The target is the nucleoid-associated protein PEPE_1483, from Lactobacillales.

Here is its sequence: MRGGMGNMQSMMRQMQKMQKKVTEEQEKLNQTEFTGVAPDDMVKVVFTGDHRMKDIVINPEAIDEDDPDMLQDLIVAAVNDAMNRVDSETNKTMGKYTKGIPGM

And here is the minibinder we start from: SAGANLTPEERRRRLRELKKAAEEVIEAARKAARGKATDEEEDAAMERFLKAAYEVDFRMFRKYLSIVVERFSENLDGVEEVFRELLPRIP

Predicted starting complex, target first:
């Protein structure tokens, strides 16, 4: 173990505190629901903050047998919207705890 | 987040930077154990590693932060040994 490590001991204490808070906040996010929507509400998906899908609701108007690509595109849009919402909230919630690392 | 909406190519680049940062921690720790690096140089290498993990994505950052905190709290392994074990597991 290195001697004379005043900055290292302070940094390790900050890292330990940050790890605990980050873990606690991630657990809260895992219980939070985020809804992503396609244009005109054609598809809605519900994700939790650990990126697990809980539900999908598809408007029957989104279903066209002759154009299955339309539904595929709507699902992609809804999923990407949900993922953006999860990532945005994760960064917003967690960003304050990472400011204790110099350079961050 | 730094990791949100990365192309696969950009993500691979950031993973390479993370591996490089881990190698720099190993080198700084080895030099510090021999009295050939300052505390500030070793701290800076560790900071760069955690920043590089954050720039990959938040899950990577959380993972490596937890590994670092837990391994150093066990107190029998030095920084070099921890990172030599960690490095091959970086994707």
């Amino acid at each position: 173990m290195r001697g004379g490590m005043g900055n290292m001991q302070s940094m390790m204490r900050q890292m330990q505190k940050m790890q605990k808070k980050v873990t606690e906040e991630q657990e809260k996010l895992n219980q939070t629901e985020f809804t992503g929507v396609a244009p005109d509400d054609m598809v809605k998906v519900v994700f939790t903050g650990d990126h697990r899908m809980k539900d999908i609701v598809i408007n029957p108007e989104a279903i066209d047998e002759d154009d299955p690509d339309m539904l595929q595109d709507l699902i992609v849009a809804a999923v990407n919207d949900a993922m953006n919402r999860v990532d945005s909230e994760t960064n917003k919630t967690m960003g304050k705890y990472t400011k204790g690392i110099p350079g961050m | 987040s730094a990791g949100a909406n990365l192309t696969p190519e950009e993500r691979r680049r950031r993973l390479r930077e993370l591996k490089k940062a881990a190698e720099e921690v190993i080198e700084a720790a080895r030099k510090a154990a021999r009295g050939k690096a300052t505390d500030e140089e070793e701290d800076a290498a560790m900071e760069r590693f955690l920043k590089a993990a954050y720039e990959v994505d938040f899950r990577m950052f959380r993972k490596y932060l937890s590994i670092v905190v837990e391994r150093f709290s066990e107190n029998l392994d030095g920084v070099e040994e921890v990172f030599r074990e960690l490095l091959p597991r970086i994707p």

Every structure and effect that follows comes from a model's prediction of the interface, not from measurement.

In the first round we make two swaps in the binder, E47D and S66M, and get a poorer predicted binder. E47, on the binder's second helix, rests against target M11 and P102, while S66, on the third, hydrogen bonds to target Q19. The variant cannot be placed reliably, so we can't tell whether the shorter acid or the missing hydroxyl matters more.

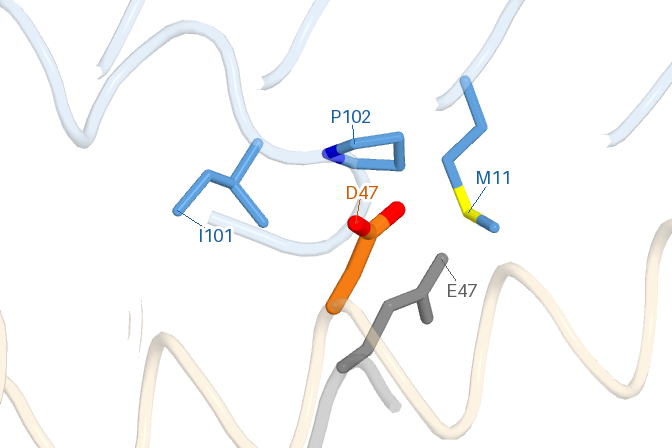
Here is E47D near target M11, I101 and P102, with the old side chain gray, the new one orange and target residues blue. Throughout, dashed lines are the polar contacts of just the one model drawn; the text follows the consensus of the predictions, so the two can differ.

Back at the starting design, we try F58K, which is also a poorer predicted binder. F58, on the third helix, sits against target V22, T90 and M94. There is no trustworthy model of the lysine complex, but a charge probably suits this largely nonpolar patch badly.

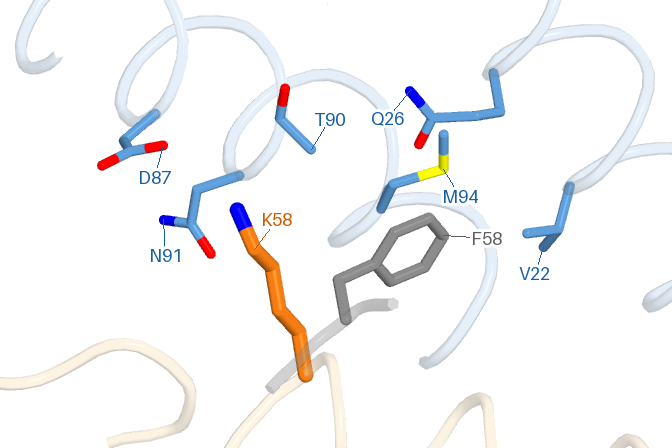
F58K is shown with target V22, Q26, D87, T90, N91 and M94.

Next comes E47M, and it gives a better predicted binder. The glutamate touched target M11 and P102; the methionine touches target M11 and M15. A flexible, uncharged side chain plausibly fits among methionines better than an acid, which prefers water. We carry this forward as the parent sequence, our best so far.

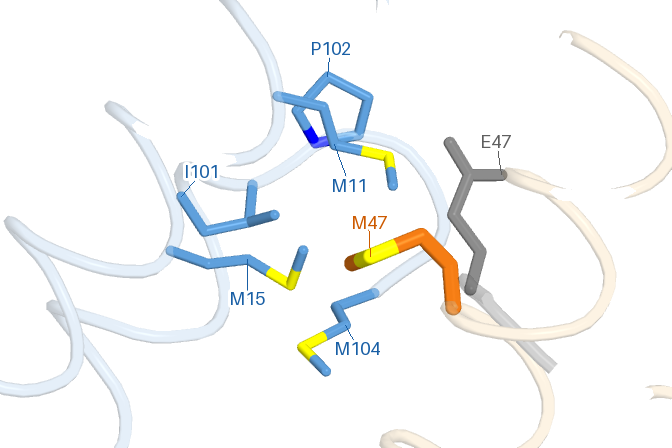
E47M appears beside target M11, M15, I101, P102 and M104.

With E42K, on the second helix, we have about as good a predicted binder as before. E42 loses its salt bridge to target R2, and so does the binder's D43. Those charge pairs seem to contribute little, and we leave the swap behind.

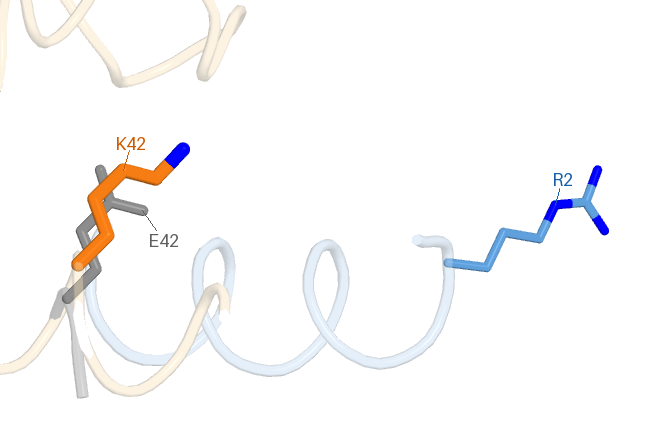
This view shows E42K and target R2.

Now we combine E40Q and L65Q, and the result is a far poorer predicted binder. In the parent sequence, E40 hydrogen bonds to target N7, and L65, on the third helix, nestles among target M15, M18 and Q19. No dependable complex emerges. A polar amide in the leucine's greasy site is the likelier culprit, though neither swap is tested alone.

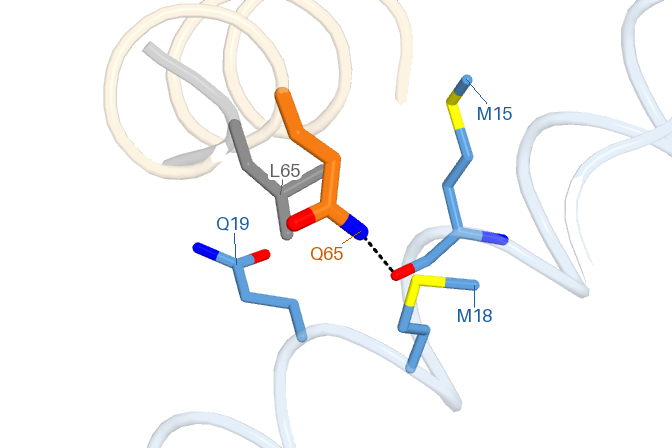
L65Q is drawn with target M15, M18 and Q19.

Y54F removes just a hydroxyl from the second helix, and makes a poorer predicted binder. Either ring lies against target T98, and the binder's L50 even gains a contact with target M15. The contacts don't explain this one.

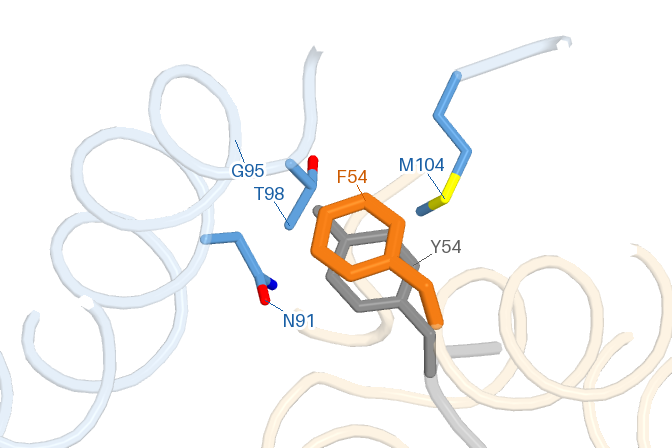
Here we see Y54F with target N91, G95, T98 and M104.

The next round pairs N5Y with V69M, yielding a far poorer predicted binder. N5, in a loop near the binder's start, only grazes target N84, whereas V69, on the third helix, is tucked against target M15, Q16 and Q19. That makes position 69 the stronger suspect, although the variant's placement is too uncertain to inspect.

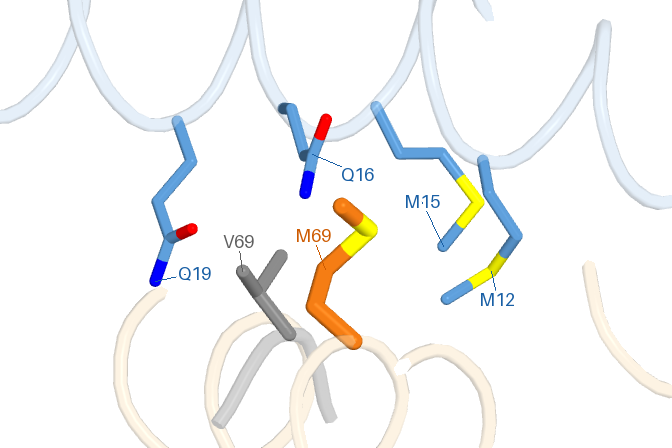
V69M is shown among target M12, M15, Q16 and Q19.

What about L76N? It is neither a clearly better nor a clearly poorer predicted binder. This loop position gives up target M8, and D43 loses its salt bridge to target R2. Meanwhile the binder's V68 reaches target M12 and its S73 hydrogen bonds to target Q16, perhaps in compensation. The parent sequence stays.

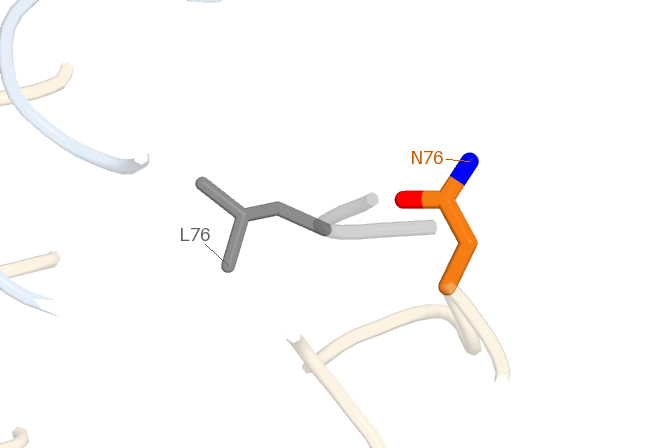
L76N is shown with the old binder laid onto the new pose and no target residue close enough to draw.

R62M, on the third helix, leaves us with a poorer predicted binder. Arginine lies along target V22 and Q26 and hydrogen bonds to the latter; methionine meets target M18, Q19 and V22. Despite some gains elsewhere, binder F58, F61 and L65 lose touch with target T90, T98 and Q19, respectively. The arginine's polar tip may help keep this helix seated.

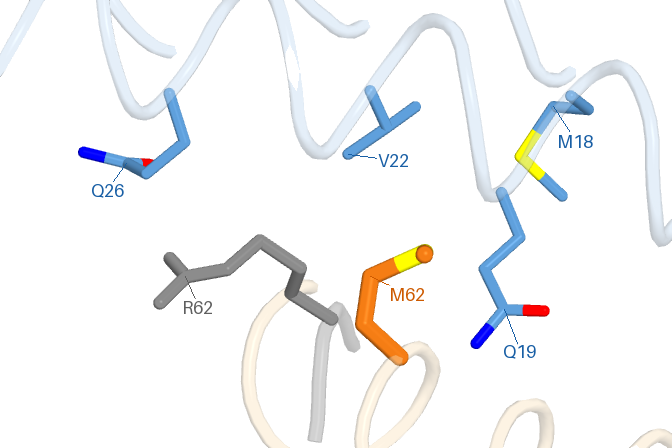
R62M appears with target M18, Q19, V22 and Q26.

Now V69M comes by itself, and it is a far poorer predicted binder. Again no reliable complex forms in the model, so the earlier drop did not require N5Y. Methionine is hydrophobic too, which suggests a problem of shape: the space by target M15, Q16 and Q19 may take only a compact side chain.

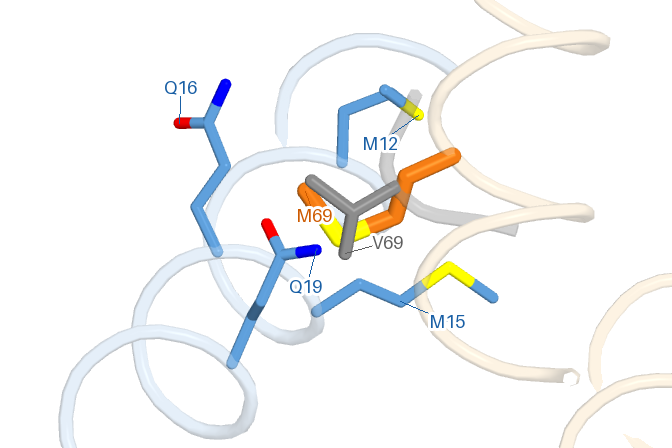
This is V69M with target M12, M15, Q16 and Q19.

Together, E42Q and N75S give a comparable predicted binder, and we keep neither. Binder positions 42 and 43 again lose their salt bridges to target R2, loop position 75 stops brushing target G3 and G4, and F72 leaves target M12. None of these contacts appears essential.

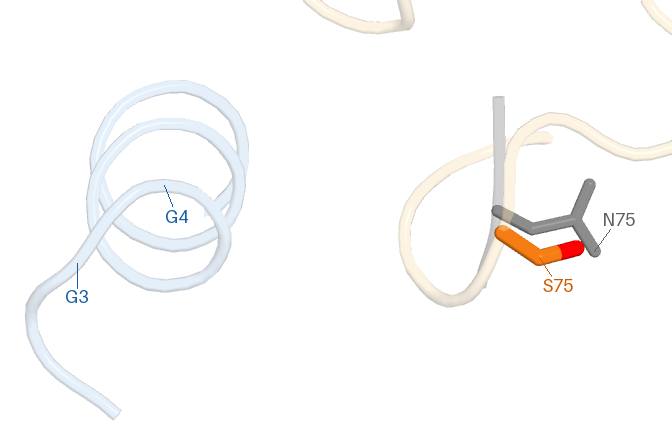
N75S is drawn beside target G3 and G4.

Then we try K51E with F58A, and obtain a better predicted binder. K51, on the second helix, only skimmed target G103 and M104, and the glutamate has no lasting partner. A58 gives up target V22, keeps T90 and M94, and adds target N91, including a backbone hydrogen bond. The binder shifts, and its Y54 now meets target N91 and M94 and hydrogen bonds to the N91 backbone. Removing the bulky ring may allow this new seating, but we can't separate the swaps. Both join the parent sequence.

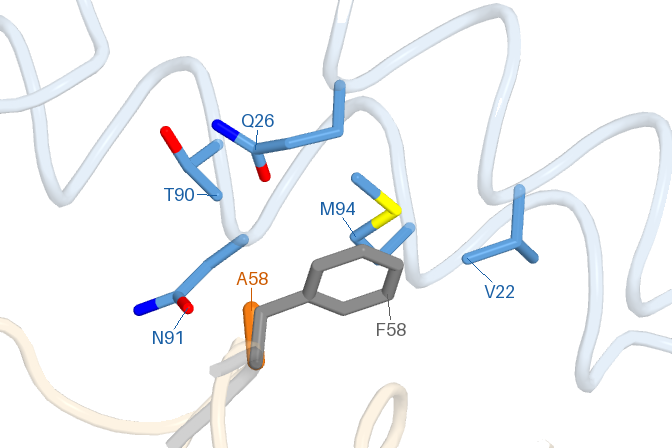
Here is F58A with target V22, Q26, T90, N91 and M94.

D39E and M46E, both on the second helix, produce a far poorer predicted binder. In the parent sequence, D39 hydrogen bonds to the backbone of target G4, while M46 has no consistent target partner. A longer acid might spoil that bond, or a new charge might unsettle the binder itself; without a credible complex, these remain guesses.

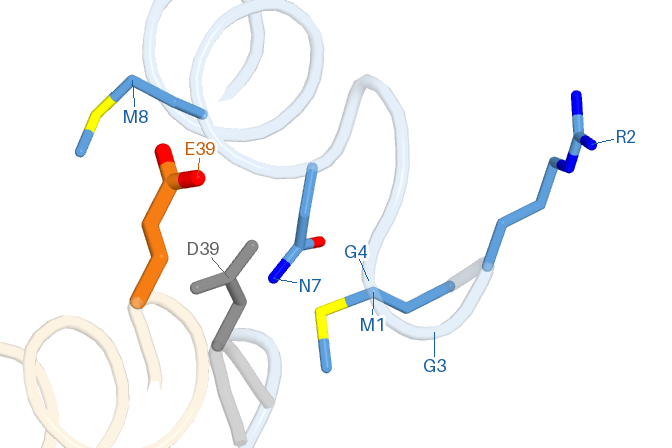
D39E is shown with target M1, R2, G3, G4, N7 and M8.

This round brings D43Y and F72M, and we get a far better predicted binder. On the second helix, aspartate touched only target M11. Tyrosine spreads across target M11, M12, M15 and P102 and hydrogen bonds to the M11 backbone. On the third helix, M72 keeps target M12 but lets go of M8. The binder shifts again, bringing its D39 to target M8 and its E40 to target M11. An aromatic ring among methionines is an appealing explanation, though the credit belongs to the pair. We carry both forward.

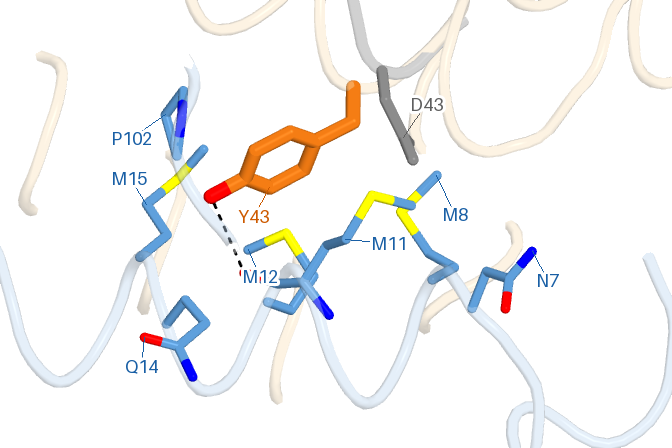
D43Y appears among target N7, M8, M11, M12, Q14, M15 and P102.

Two loop swaps, L76R and D77N, make an essentially unchanged predicted binder. Position 76 loses target Q9 and M12, and position 77 loses a faint touch on target R2. As with L76N, the loop's contacts look dispensable, and the parent sequence stands.

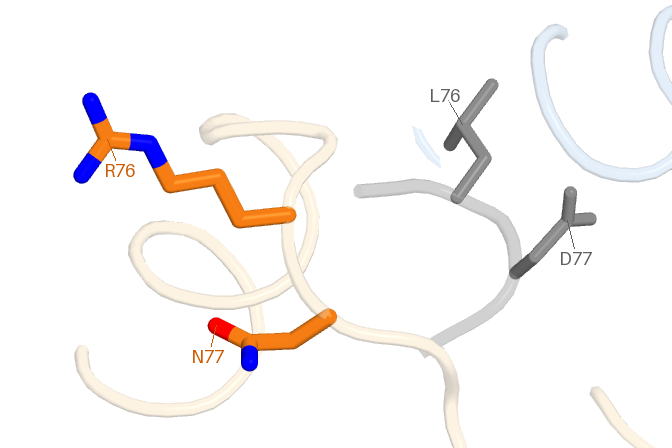
L76R and D77N are shown with the old binder laid onto the new pose and no target residue within drawing range.

When we put in N5R and S66P, a far poorer predicted binder results. Position 5 hardly reaches target N84 either way. Proline, however, loses the serine's hydrogen bond to target Q19, and the binder moves, with D39 and E40 losing their hydrogen bonds to target M8 and N7. Proline lacks the backbone hydrogen a helix relies on, so it is the likelier cause.

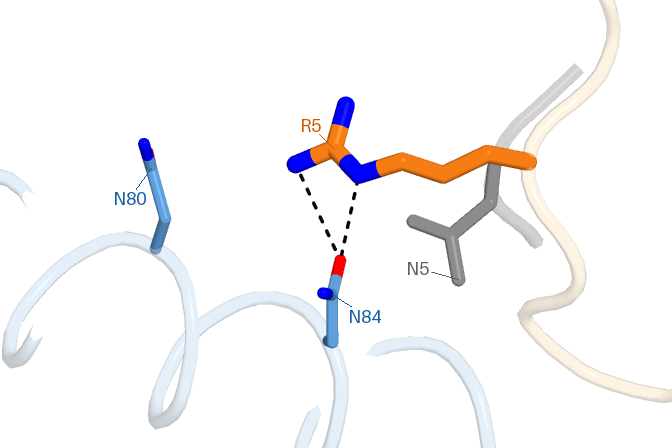
This view shows N5R with target N80 and N84.

L50I, on the second helix, is a similar predicted binder, and is not kept. Isoleucine loses the leucine's contact with target M15, but the binder's M47 takes it up, and its E51 forms a salt bridge with target K99. The neighbors seem to cover the loss.

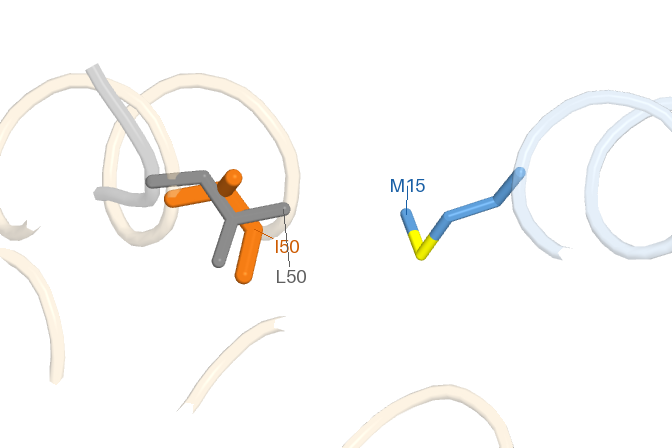
L50I is drawn with target M15.

From E42V and V68E we get a poorer predicted binder. Position 42 loses target M8, while position 68, on the third helix, still meets target M15, now with an acid. Despite gains elsewhere, binder D39 and Y43 lose their hydrogen bonds to the target backbone. Since position 42 tolerated earlier swaps, the charge beside M15 is the more plausible problem.

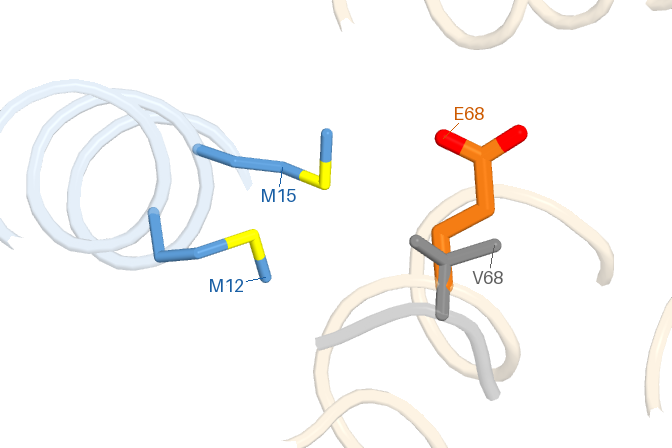
Here is V68E beside target M12 and M15.

Y54M with E70R comes out as a roughly equal predicted binder, so the parent sequence stays. M54 still reaches target N91, M94 and T98, but loses target G95 and the hydrogen bond to the N91 backbone. Position 70 has no steady partner before or after. The binder's S66 also loses its bond to target Q19, so neither hydrogen bond looks indispensable here.

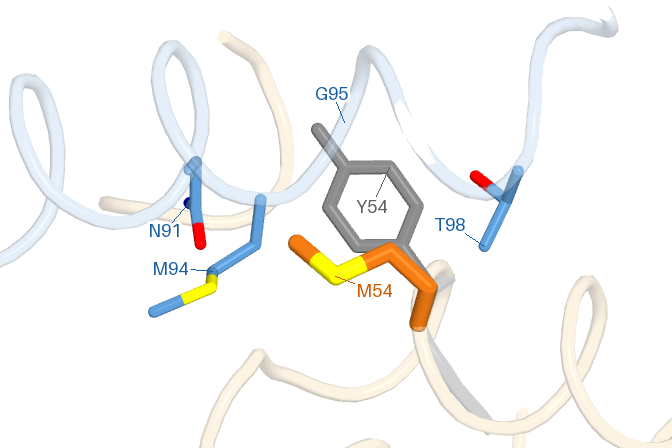
Y54M appears with target N91, M94, G95 and T98.

The best design overall, a far better predicted binder than the start, carries D43Y, E47M, K51E, F58A and F72M: SAGANLTPEERRRRLRELKKAAEEVIEAARKAARGKATDEEEYAAMMRFLEAAYEVDARMFRKYLSIVVERMSENLDGVEEVFRELLPRIP

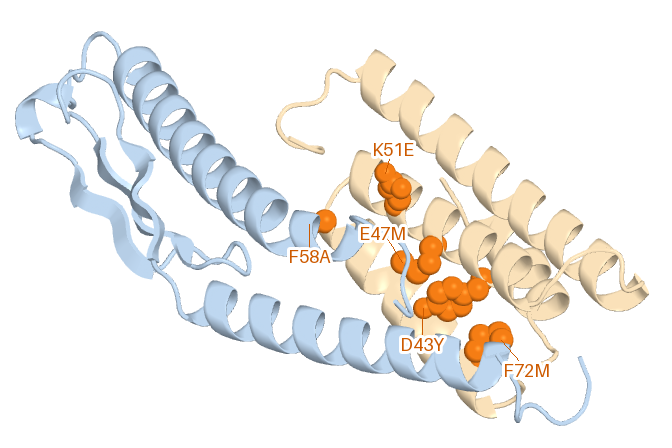
The whole final complex shows the target in pale blue, the binder in pale orange and side chains that differ from the start as orange spheres.

So what does this target want? The predictions favor two binder helices that cover its methionine-rich surface with well-fitted nonpolar side chains. On the second helix, that means methionine at 47 and tyrosine at 43, facing the stretch from target M11 to M18, with the tyrosine tested only alongside methionine at 72. Position 54, against target N91, M94 and T98, takes tyrosine or apparently methionine, though phenylalanine fared worse in an earlier setting.

On the third helix, they favor a small alanine at 58, tested together with glutamate at 51, as well as leucine at 65 and compact valines at 68 and 69. The binder's F61, never varied, covers target V22, M94, Y97 and T98. Arginine at 62 and serine at 66 supply polar partners for target Q26 and Q19.

Salt bridges to target R2 and contacts from the binder's loop at 75 to 77 seem to matter little. The predictions argue against lysine at 58 and methionine at 62 or 69, and, less certainly because they come in pairs, against glutamine at 65, proline at 66, an acid at 68, and D39E with M46E.